The target, UPF0235 protein C0612_04695 from Thermodesulfobacteriota, poses a problem of mixed chemistry. Its helices set nonpolar side chains among charges of both signs, and the adjoining loops expose backbone and small polar groups. A binder must cover the greasy surface while repaying polar groups for the water they lose.

Target sequence: MKCIACLQDNTLALNVYVQPRASKNRVAGMHGNAIKICVTAPPVENSANEAVIHFIAKLLGVSKSSVSIKSGTQARNKKLIICNLALKEAQEALTRAL

Starting antibody Fv: VH: EVQLVESGGGLVQPGGSLRLSCAASEFTISDYGMSWVRQAPGKGLEWVSVIYVGGNTFYADSVKGRFTISRDSSKNTLYLQMNSLRAEDTAVYYCARRAGFAPLAYWGQGTLVTVSS VL: DIQMTQPPSPLFASVGDRVTITCRASQSIDDFLAWYQQKPGKAPKLLIYKASTLESGVPSRFSGSGSETEFTLTISSLQPDDFATYYCQQLEDDAGTFGQGTKVEIK

Predicted starting complex, target first:
């Protein structure tokens, strides 16, 4: 699965493509090497980023504090860091969502 | 098939201690978040504890300070150490593995703990 | 602390009935809700997650709806195998609290 990679034990990198102002928070398939997600939040700095963190935390079954944005805070293409999650569990969660 | 088998239940007096085990097969237990859920006789399900892959743990208020969730990767086994047991801890204890979006998709068949004089 | 409320008393129904079971959260949990079925002497079985997504292998007569604080599980045509207790569980926080359960019994 090209959107997610292991950085070190229990720490992953996830590529996300974000579509704001959607009617529902959901997974919308793949966008290149990124998982495409829709969020209802408008495309303003903190609103969309917080919605992305919250949704990804729920999708992967981790606390919000385990999810951070490494790059792309002002862009649709974002790279996230996920702590406290093994690659196998994350791949199962992403497969279930796609 | 993913399987979870609980053991270690039994009769124990109030104030006593007991350690429950949950043996996992067909998956590596340290790769997944794991939970304990209990059910008192004739009652509903009650969440007890969770351990996340990174080792972070959370507990229901009713068991905080008395119960400890842990795992041993070499034995592929989840544990619940129960101390200072009370009559209200009497229940069938289930271990469960989380699936994506966090529901409990895989359950053991439970082990009965009876706390009585 | 997120509390989940279900009617705990028996809900009486007949084979073929449309059955609706409700669950209410004390605060918004978005759609992070699961439904479980449990029969006596058995472990719970996951039916629905994310409020409306059917778990693999669960019959299509089961469906879920709702968001925020109000949720329903619907059985479109009750079968003999469906007499059981049904639990909702919130998954918004780490606690994962359950409702009290709703027992579906033969009328």
């Amino acid at each position: 699965m090209k959107c997610i990679a292991c950085l070190q034990d229990n720490t992953l990198a996830l590529n996300v493509y974000v579509q704001p102002r959607a009617s529902k928070n959901r997974v919308a398939g793949m966008h290149g090497n990124a998982i495409k997600i829709c969020v209802t939040a408008p495309p303003v700095e903190n609103s969309a980023n917080e919605a992305v963190i919250h949704f990804i935390a729920k999708l992967l079954g981790v606390s919000k504090s385990s999810v951070s944005i490494k790059s792309g805070t002002q862009a649709r293409n974002k790279k996230l860091i996920i702590c406290n999650l093994a690659l196998k569990e994350a791949q199962e969660a992403l497969t279930r969502a796609l | 098939e993913v399987q979870l088998v609980e053991s270690g239940g039994g009769l124990v007096q109030p104030g006593g201690s007991l350690r429950l085990s949950c043996a996992a097969s067909e998956f590596t237990i340290s790769d997944y978040g794991m939970s304990w859920v209990r059910q008192a006789p004739g009652k509903g399900l009650e969440w007890v504890s969770v351990i996340y892959v990174g080792g972070n743990t959370f507990y229901a208020d009713s068991v905080k300070g008395r119960f400890t969730i842990s795992r041993d990767s070499s034995k592929n086994t989840l544990y619940l150490q129960m101390n200072s047991l009370r009559a209200e801890d009497t229940a069938v204890y289930y271990c469960a593995r989380r699936a994506g979006f966090a529901p409990l998709a895989y359950w053991g068949q439970g082990t009965l703990v009876t706390v009585s004089s | 602390d997120i509390q989940m409320t279900q009617p705990p008393s028996p809900l009486f129904a007949s084979v073929g009935d449309r059955v609706t079971i409700t669950c209410r959260a004390s605060q918004s949990i978005d759609d992070f809700l699961a439904w479980y079925q449990q029969k006596p002497g058995k472990a719970p079985k996951l039916l629905i997650y994310k409020a409306s997504t059917l778990e693999s292998g669960v019959p299509s007569r089961f469906s879920g709806s709702g968001s925020e604080t109000e949720f329903t599980l619907t059985i479109s045509s009750l079968q003999p195998d469906d007499f059981a207790t049904y639990y909702c569980q919130q998954l918004e926080d780490d606690a994962g609290t359950f409702g009290q359960g709703t027992k579906v019994e033969i009328k």

Numbering runs sequentially along the heavy chain (HC), light chain (LC) and target. All structures and binding outcomes here are computed rather than measured.

## Trial 1: HC 53, 99 and 101

Should HC Val53 to Gln, Ala99 to Leu and Phe101 to Ile be adopted together, the target is predicted to be held far more weakly. Originally, Val53 rests against target Asn84 and Leu85, Ala99 grazes target Arg96, and Phe101 lies against target Lys58, Leu59 and Ala97. The variant has no reliable placement, and no single replacement can be blamed.

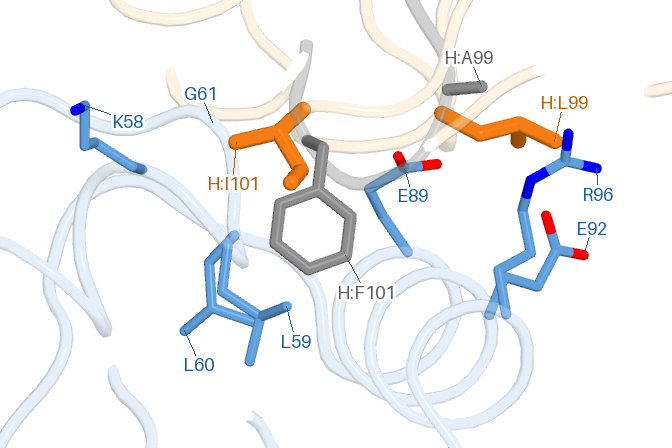
HC Phe101 to Ile and Ala99 to Leu near target Lys58, Leu59 and Arg96, with old side chains gray, new ones orange and target residues blue. Each close-up shows one of several predicted models, with close polar atoms joined by dashes; the discussion ignores those that don't recur across predictions.

## Trial 2: HC 52

Variant HC Tyr52 to Ser is predicted to be strongly affinity-lowering. This CDR-H2 tyrosine only brushes target Gly61, yet the serine variant cannot be placed with confidence. So slight a contact does not explain the loss; the ring may help shape its own loop.

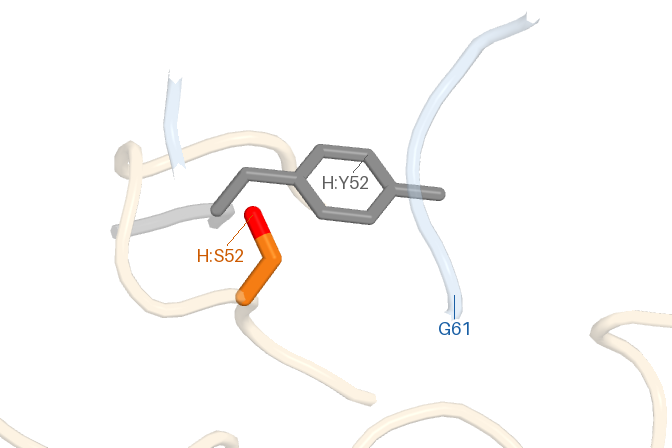
HC Tyr52 to Ser beside target Gly61.

## Trial 3: HC 33 and 101, LC 91

Versus the best design so far, HC Gly33 to Glu with HC Phe101 to Tyr and LC Leu91 to Asp is expected to bind far worse. Gly33 and Leu91 originally hydrogen-bond through their backbones to target Glu89 and Lys58, respectively. No dependable pose emerges. An acid near Glu89 or a hydroxyl in Phe101's largely nonpolar surroundings could be costly, but the effects are inseparable.

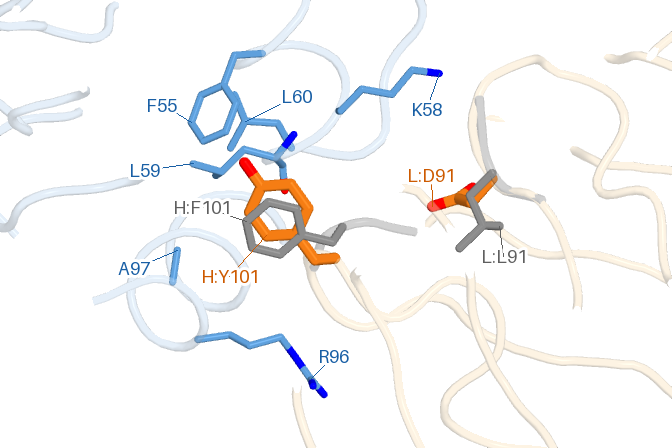
HC Phe101 to Tyr and LC Leu91 to Asp, laid onto the earlier pose near target Phe55, Lys58 and Leu59.

## Trial 4: HC 53

For HC Val53 to Gln alone, predicted affinity falls steeply from the best design so far, still the starting antibody. A compact nonpolar contact with target Asn84 and Leu85 gives way to an uncertain pose. In this setting, the longer amide may lack a suitable partner.

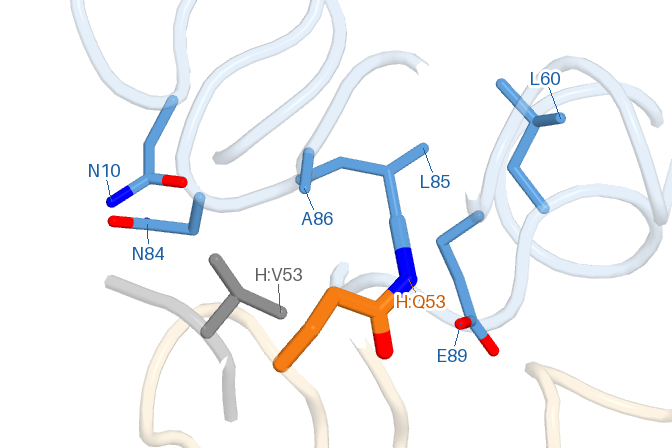
HC Val53 to Gln near target Asn84 and Leu85.

## Trial 5: HC 53, 56 and 99

The binder bearing HC Val53 to Gln, Asn56 to Asp and Ala99 to Leu is predicted to far outperform the best design so far. All three are carried forward.

The pose shifts. Gln53 keeps contact with target Asn84, leaves Leu85 and hydrogen-bonds to the backbone of target Gly61. Where Asn56 merely skimmed Asn84, Asp56 hydrogen-bonds to target Ser63 and Ser65, whose hydroxyls suit a carboxylate. Leu99 only grazes target Glu89. Elsewhere, HC Tyr52 meets target Ser63 and LC Asp30 meets target Asn25. Since Gln53 fares badly alone, its value apparently depends on its companions, and the credit belongs to the combination.

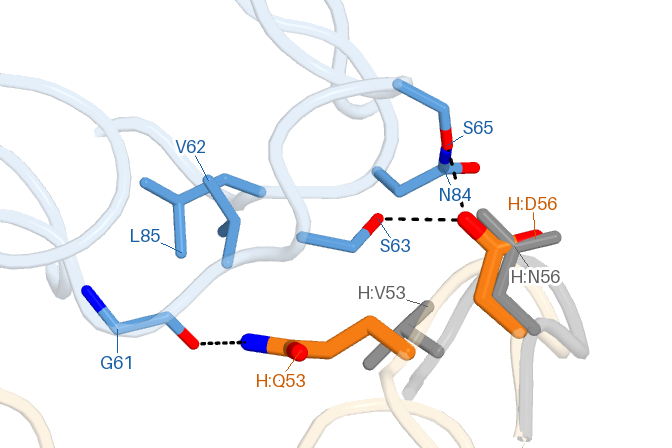
HC Val53 to Gln and Asn56 to Asp near target Gly61, Ser63, Ser65 and Asn84, with the old binder laid onto the new pose.

## Trial 6: HC 52

Should HC Tyr52 to Asn be adopted, the modelled hold on the target becomes far weaker. The tyrosine now lies along target Gly61, Val62 and Ser63 and hydrogen-bonds to target Lys58. Asparagine, probably too short to do both, yields no trustworthy pose.

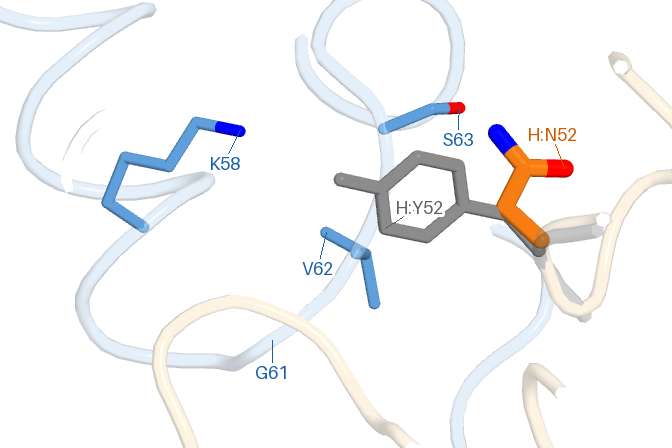
HC Tyr52 to Asn, laid onto the earlier pose beside target Lys58, Gly61, Val62 and Ser63.

## Trial 7: HC 52

Variant HC Tyr52 to His is computed to be sharply affinity-lowering. Again, no credible placement replaces the tyrosine's contacts with target Lys58 and the Gly61 loop. A ring alone seems insufficient: serine, asparagine and histidine all lack tyrosine's breadth and reach.

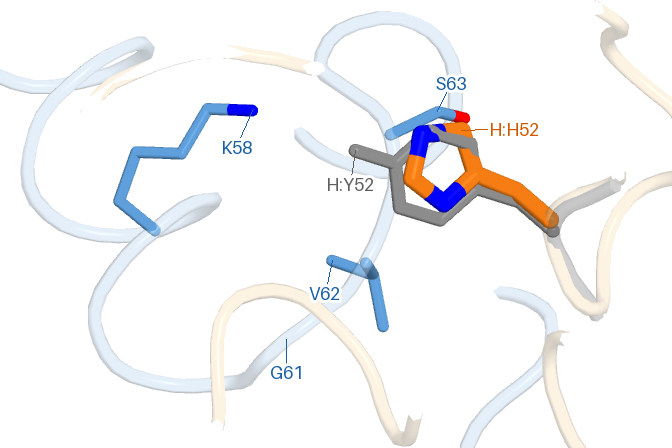
HC Tyr52 to His, laid onto the earlier pose beside target Lys58, Gly61, Val62 and Ser63.

## Trial 8: HC 54

Versus the best design so far, HC Gly54 to Asn is predicted to bind better, and it is kept. Glycine scarcely reaches target Asn84. Asparagine settles against it and hydrogen-bonds to target Ser65 and Ser66. An amide able to donate and accept suits these hydroxyls, apparently outweighing a lost contact between LC Glu92 and target His54.

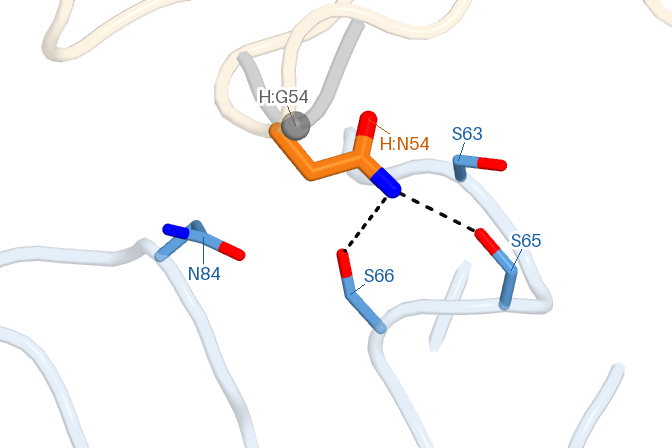
HC Gly54 to Asn among target Ser63, Ser65, Ser66 and Asn84.

## Trial 9: HC 99

For HC Leu99 to Pro, predicted affinity shows no real departure from the best design so far, so leucine stays. In CDR-H3, Leu99 now leans on target Arg96, whereas proline finds no lasting partner. HC Phe101 loses contact with target Phe55, while HC Tyr52 regains a hydrogen bond to target Lys58. Such exchanges may cancel, and the leucine contact appears dispensable.

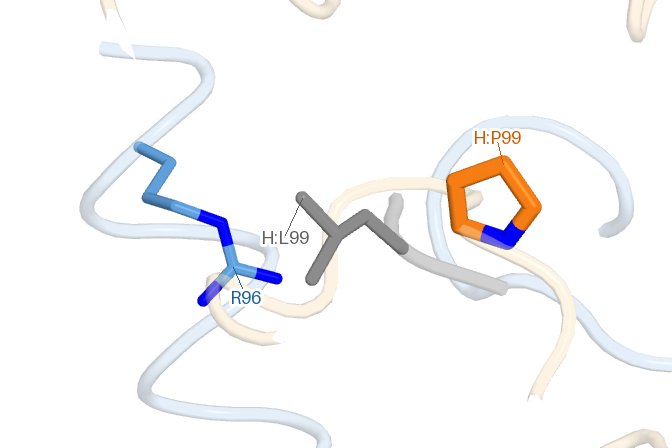
HC Leu99 to Pro beside target Arg96.

## Trial 10: HC 54

The binder bearing HC Asn54 to Val is expected to underperform the best design so far. Valine still touches target Asn84, but cannot hydrogen-bond to target Ser65 and Ser66. Light-chain contacts around target Lys58 also rearrange. The comparison suggests that this position needs polar pairing as well as bulk.

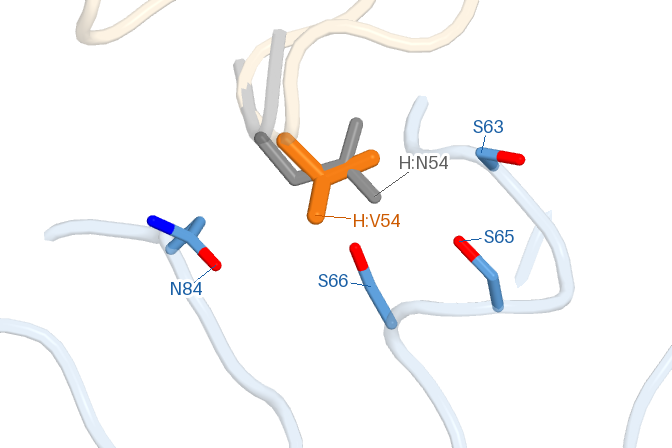
HC Asn54 to Val among target Ser63, Ser65, Ser66 and Asn84.

## Trial 11: LC 91

Should LC Leu91 to His be adopted, the target is predicted to be held more tightly, and the replacement is carried forward. Both residues make a backbone hydrogen bond to target Lys58, so direct contact does not explain the gain. Histidine may instead reposition CDR-H3. HC Arg98 gains a hydrogen bond to the Lys58 backbone and contact with target Gly61, and HC Leu99 meets target Glu92, although HC Phe101 loses its backbone bonds to target Lys58 and Leu59.

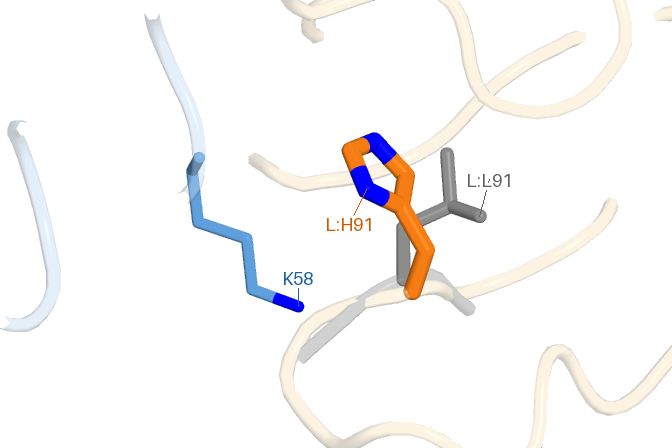
LC Leu91 to His beside target Lys58.

## Trial 12: LC 30

Variant LC Asp30 to Tyr is predicted to be affinity-lowering. In CDR-L1, aspartate hydrogen-bonds to target Asn25. Tyrosine touches Asn25 and target Phe55 but forfeits that bond. Meanwhile, HC Arg98 releases target Lys58 and Gly61, and HC Phe101 leaves Phe55, suggesting that the large ring unsettles other contacts.

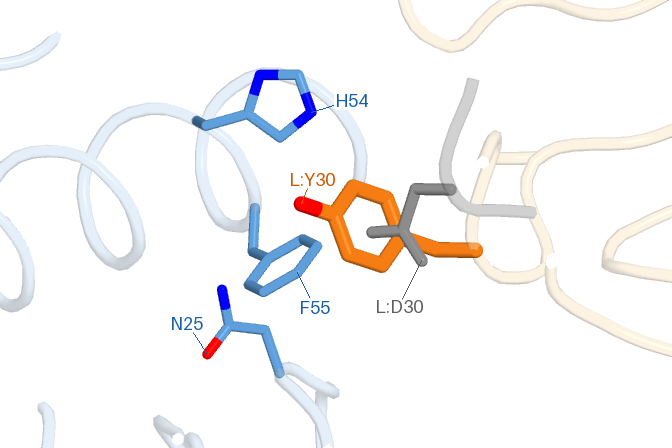
LC Asp30 to Tyr near target Asn25, His54 and Phe55.

## Trial 13: LC 30

Versus the best design so far, LC Asp30 to His is modelled as binding about equally well, and aspartate is retained. Histidine only skims target Asn25 and Thr40, while LC Phe32 gains contact with target Phe55. The Asn25 hydrogen bond thus seems expendable, so tyrosine's penalty more likely arises from the disturbance around it.

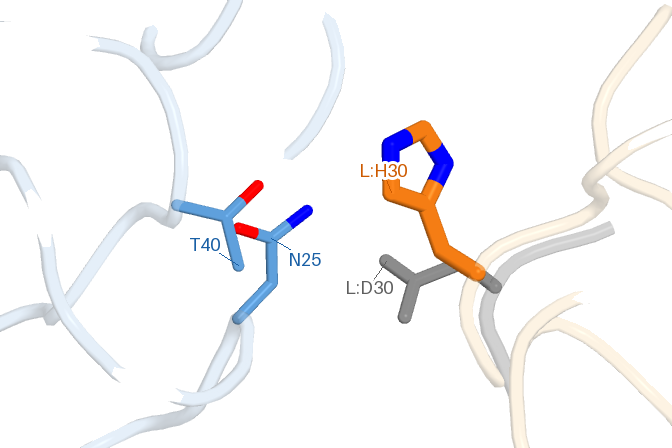
LC Asp30 to His near target Asn25 and Thr40.

## Trial 14: HC 54

For HC Asn54 to Tyr, computed affinity drops far below the best design so far. Tyrosine stays against target Asn84 and hydrogen-bonds to target Asn10, abandoning target Ser65 and Ser66. HC Gln53 loses contact with Asn84, and HC Asp56 no longer nestles against target Ser63. Like valine, tyrosine misses the serines, and its bulk probably also displaces its neighbors.

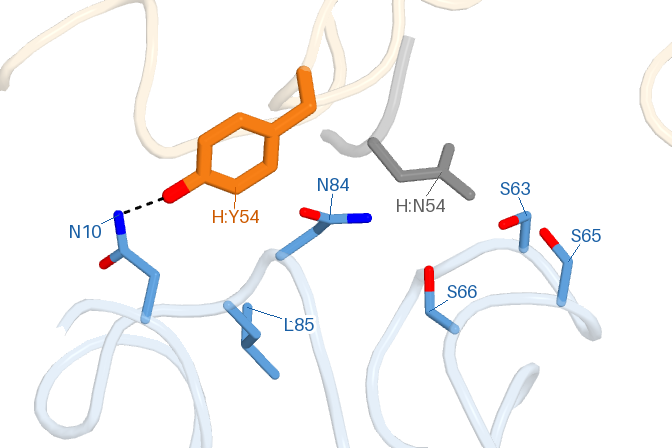
HC Asn54 to Tyr near target Asn10, Ser65, Ser66 and Asn84.

## Trial 15: HC 32 and 53, LC 32

The binder bearing HC Tyr32 to His, HC Gln53 to Asn and LC Phe32 to Glu is predicted to underperform the best design so far. His32 hydrogen-bonds to target Glu89 instead of Glu92, and Asn53 to the backbone of target Asn84 instead of Gly61. Glu32 keeps the phenylalanine's partners, adding a hydrogen bond to target His54 and a salt bridge to target Lys58. However, HC Arg98, Leu99 and Phe101 each lose a contact. The new polar bonds apparently fail to compensate, though no replacement is isolated.

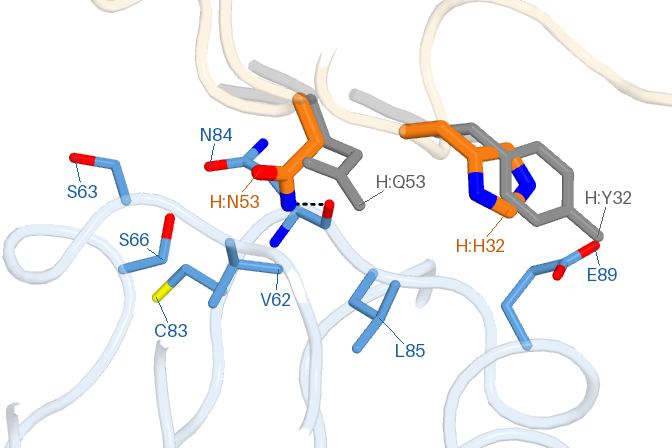
HC Gln53 to Asn and Tyr32 to His near target Asn84, Leu85 and Glu89.

## What the target asks of a binder

The best design overall comes from trial 11 and is predicted to bind far better than the start, with a confidently modelled interface. It carries HC Val53 to Gln, Gly54 to Asn, Asn56 to Asp and Ala99 to Leu, plus LC Leu91 to His.

Final sequence: VH: EVQLVESGGGLVQPGGSLRLSCAASEFTISDYGMSWVRQAPGKGLEWVSVIYQNGDTFYADSVKGRFTISRDSSKNTLYLQMNSLRAEDTAVYYCARRLGFAPLAYWGQGTLVTVSS VL: DIQMTQPPSPLFASVGDRVTITCRASQSIDDFLAWYQQKPGKAPKLLIYKASTLESGVPSRFSGSGSETEFTLTISSLQPDDFATYYCQQHEDDAGTFGQGTKVEIK

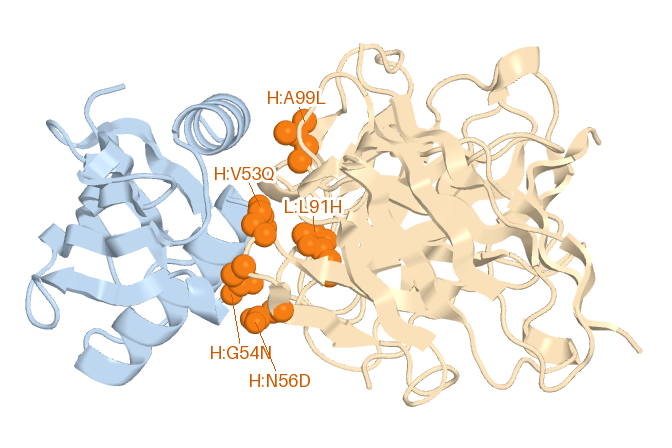
The whole final complex, target pale blue and binder pale orange, with side chains that differ from the start as orange spheres.

The predictions favor a polar CDR-H2 beside a broad aromatic ring. HC Tyr52 covers target Val62 and Ser63, while compact HC Asn54 and Asp56 hydrogen-bond to the target's serines. HC Gln53 reaches the target Gly61 backbone, but is favored only in combination.

On the helices, the favored design keeps HC Phe101 against target Phe55, Lys58, Leu59 and Ala97, and LC Phe32 against target His54 and Lys58, though neither binder position is tested alone. HC Tyr32 hydrogen-bonds to target Glu92, and LC Glu55 pairs with target Arg96. Histidine is preferred to leucine at LC 91, within a backbone network around target Lys58.

HC 99 tolerates proline and LC 30 tolerates histidine. The predictions discourage smaller residues at HC 52, nonpolar or bulky ones at HC 54, and tyrosine at LC 30, where the added contact comes at the expense of others.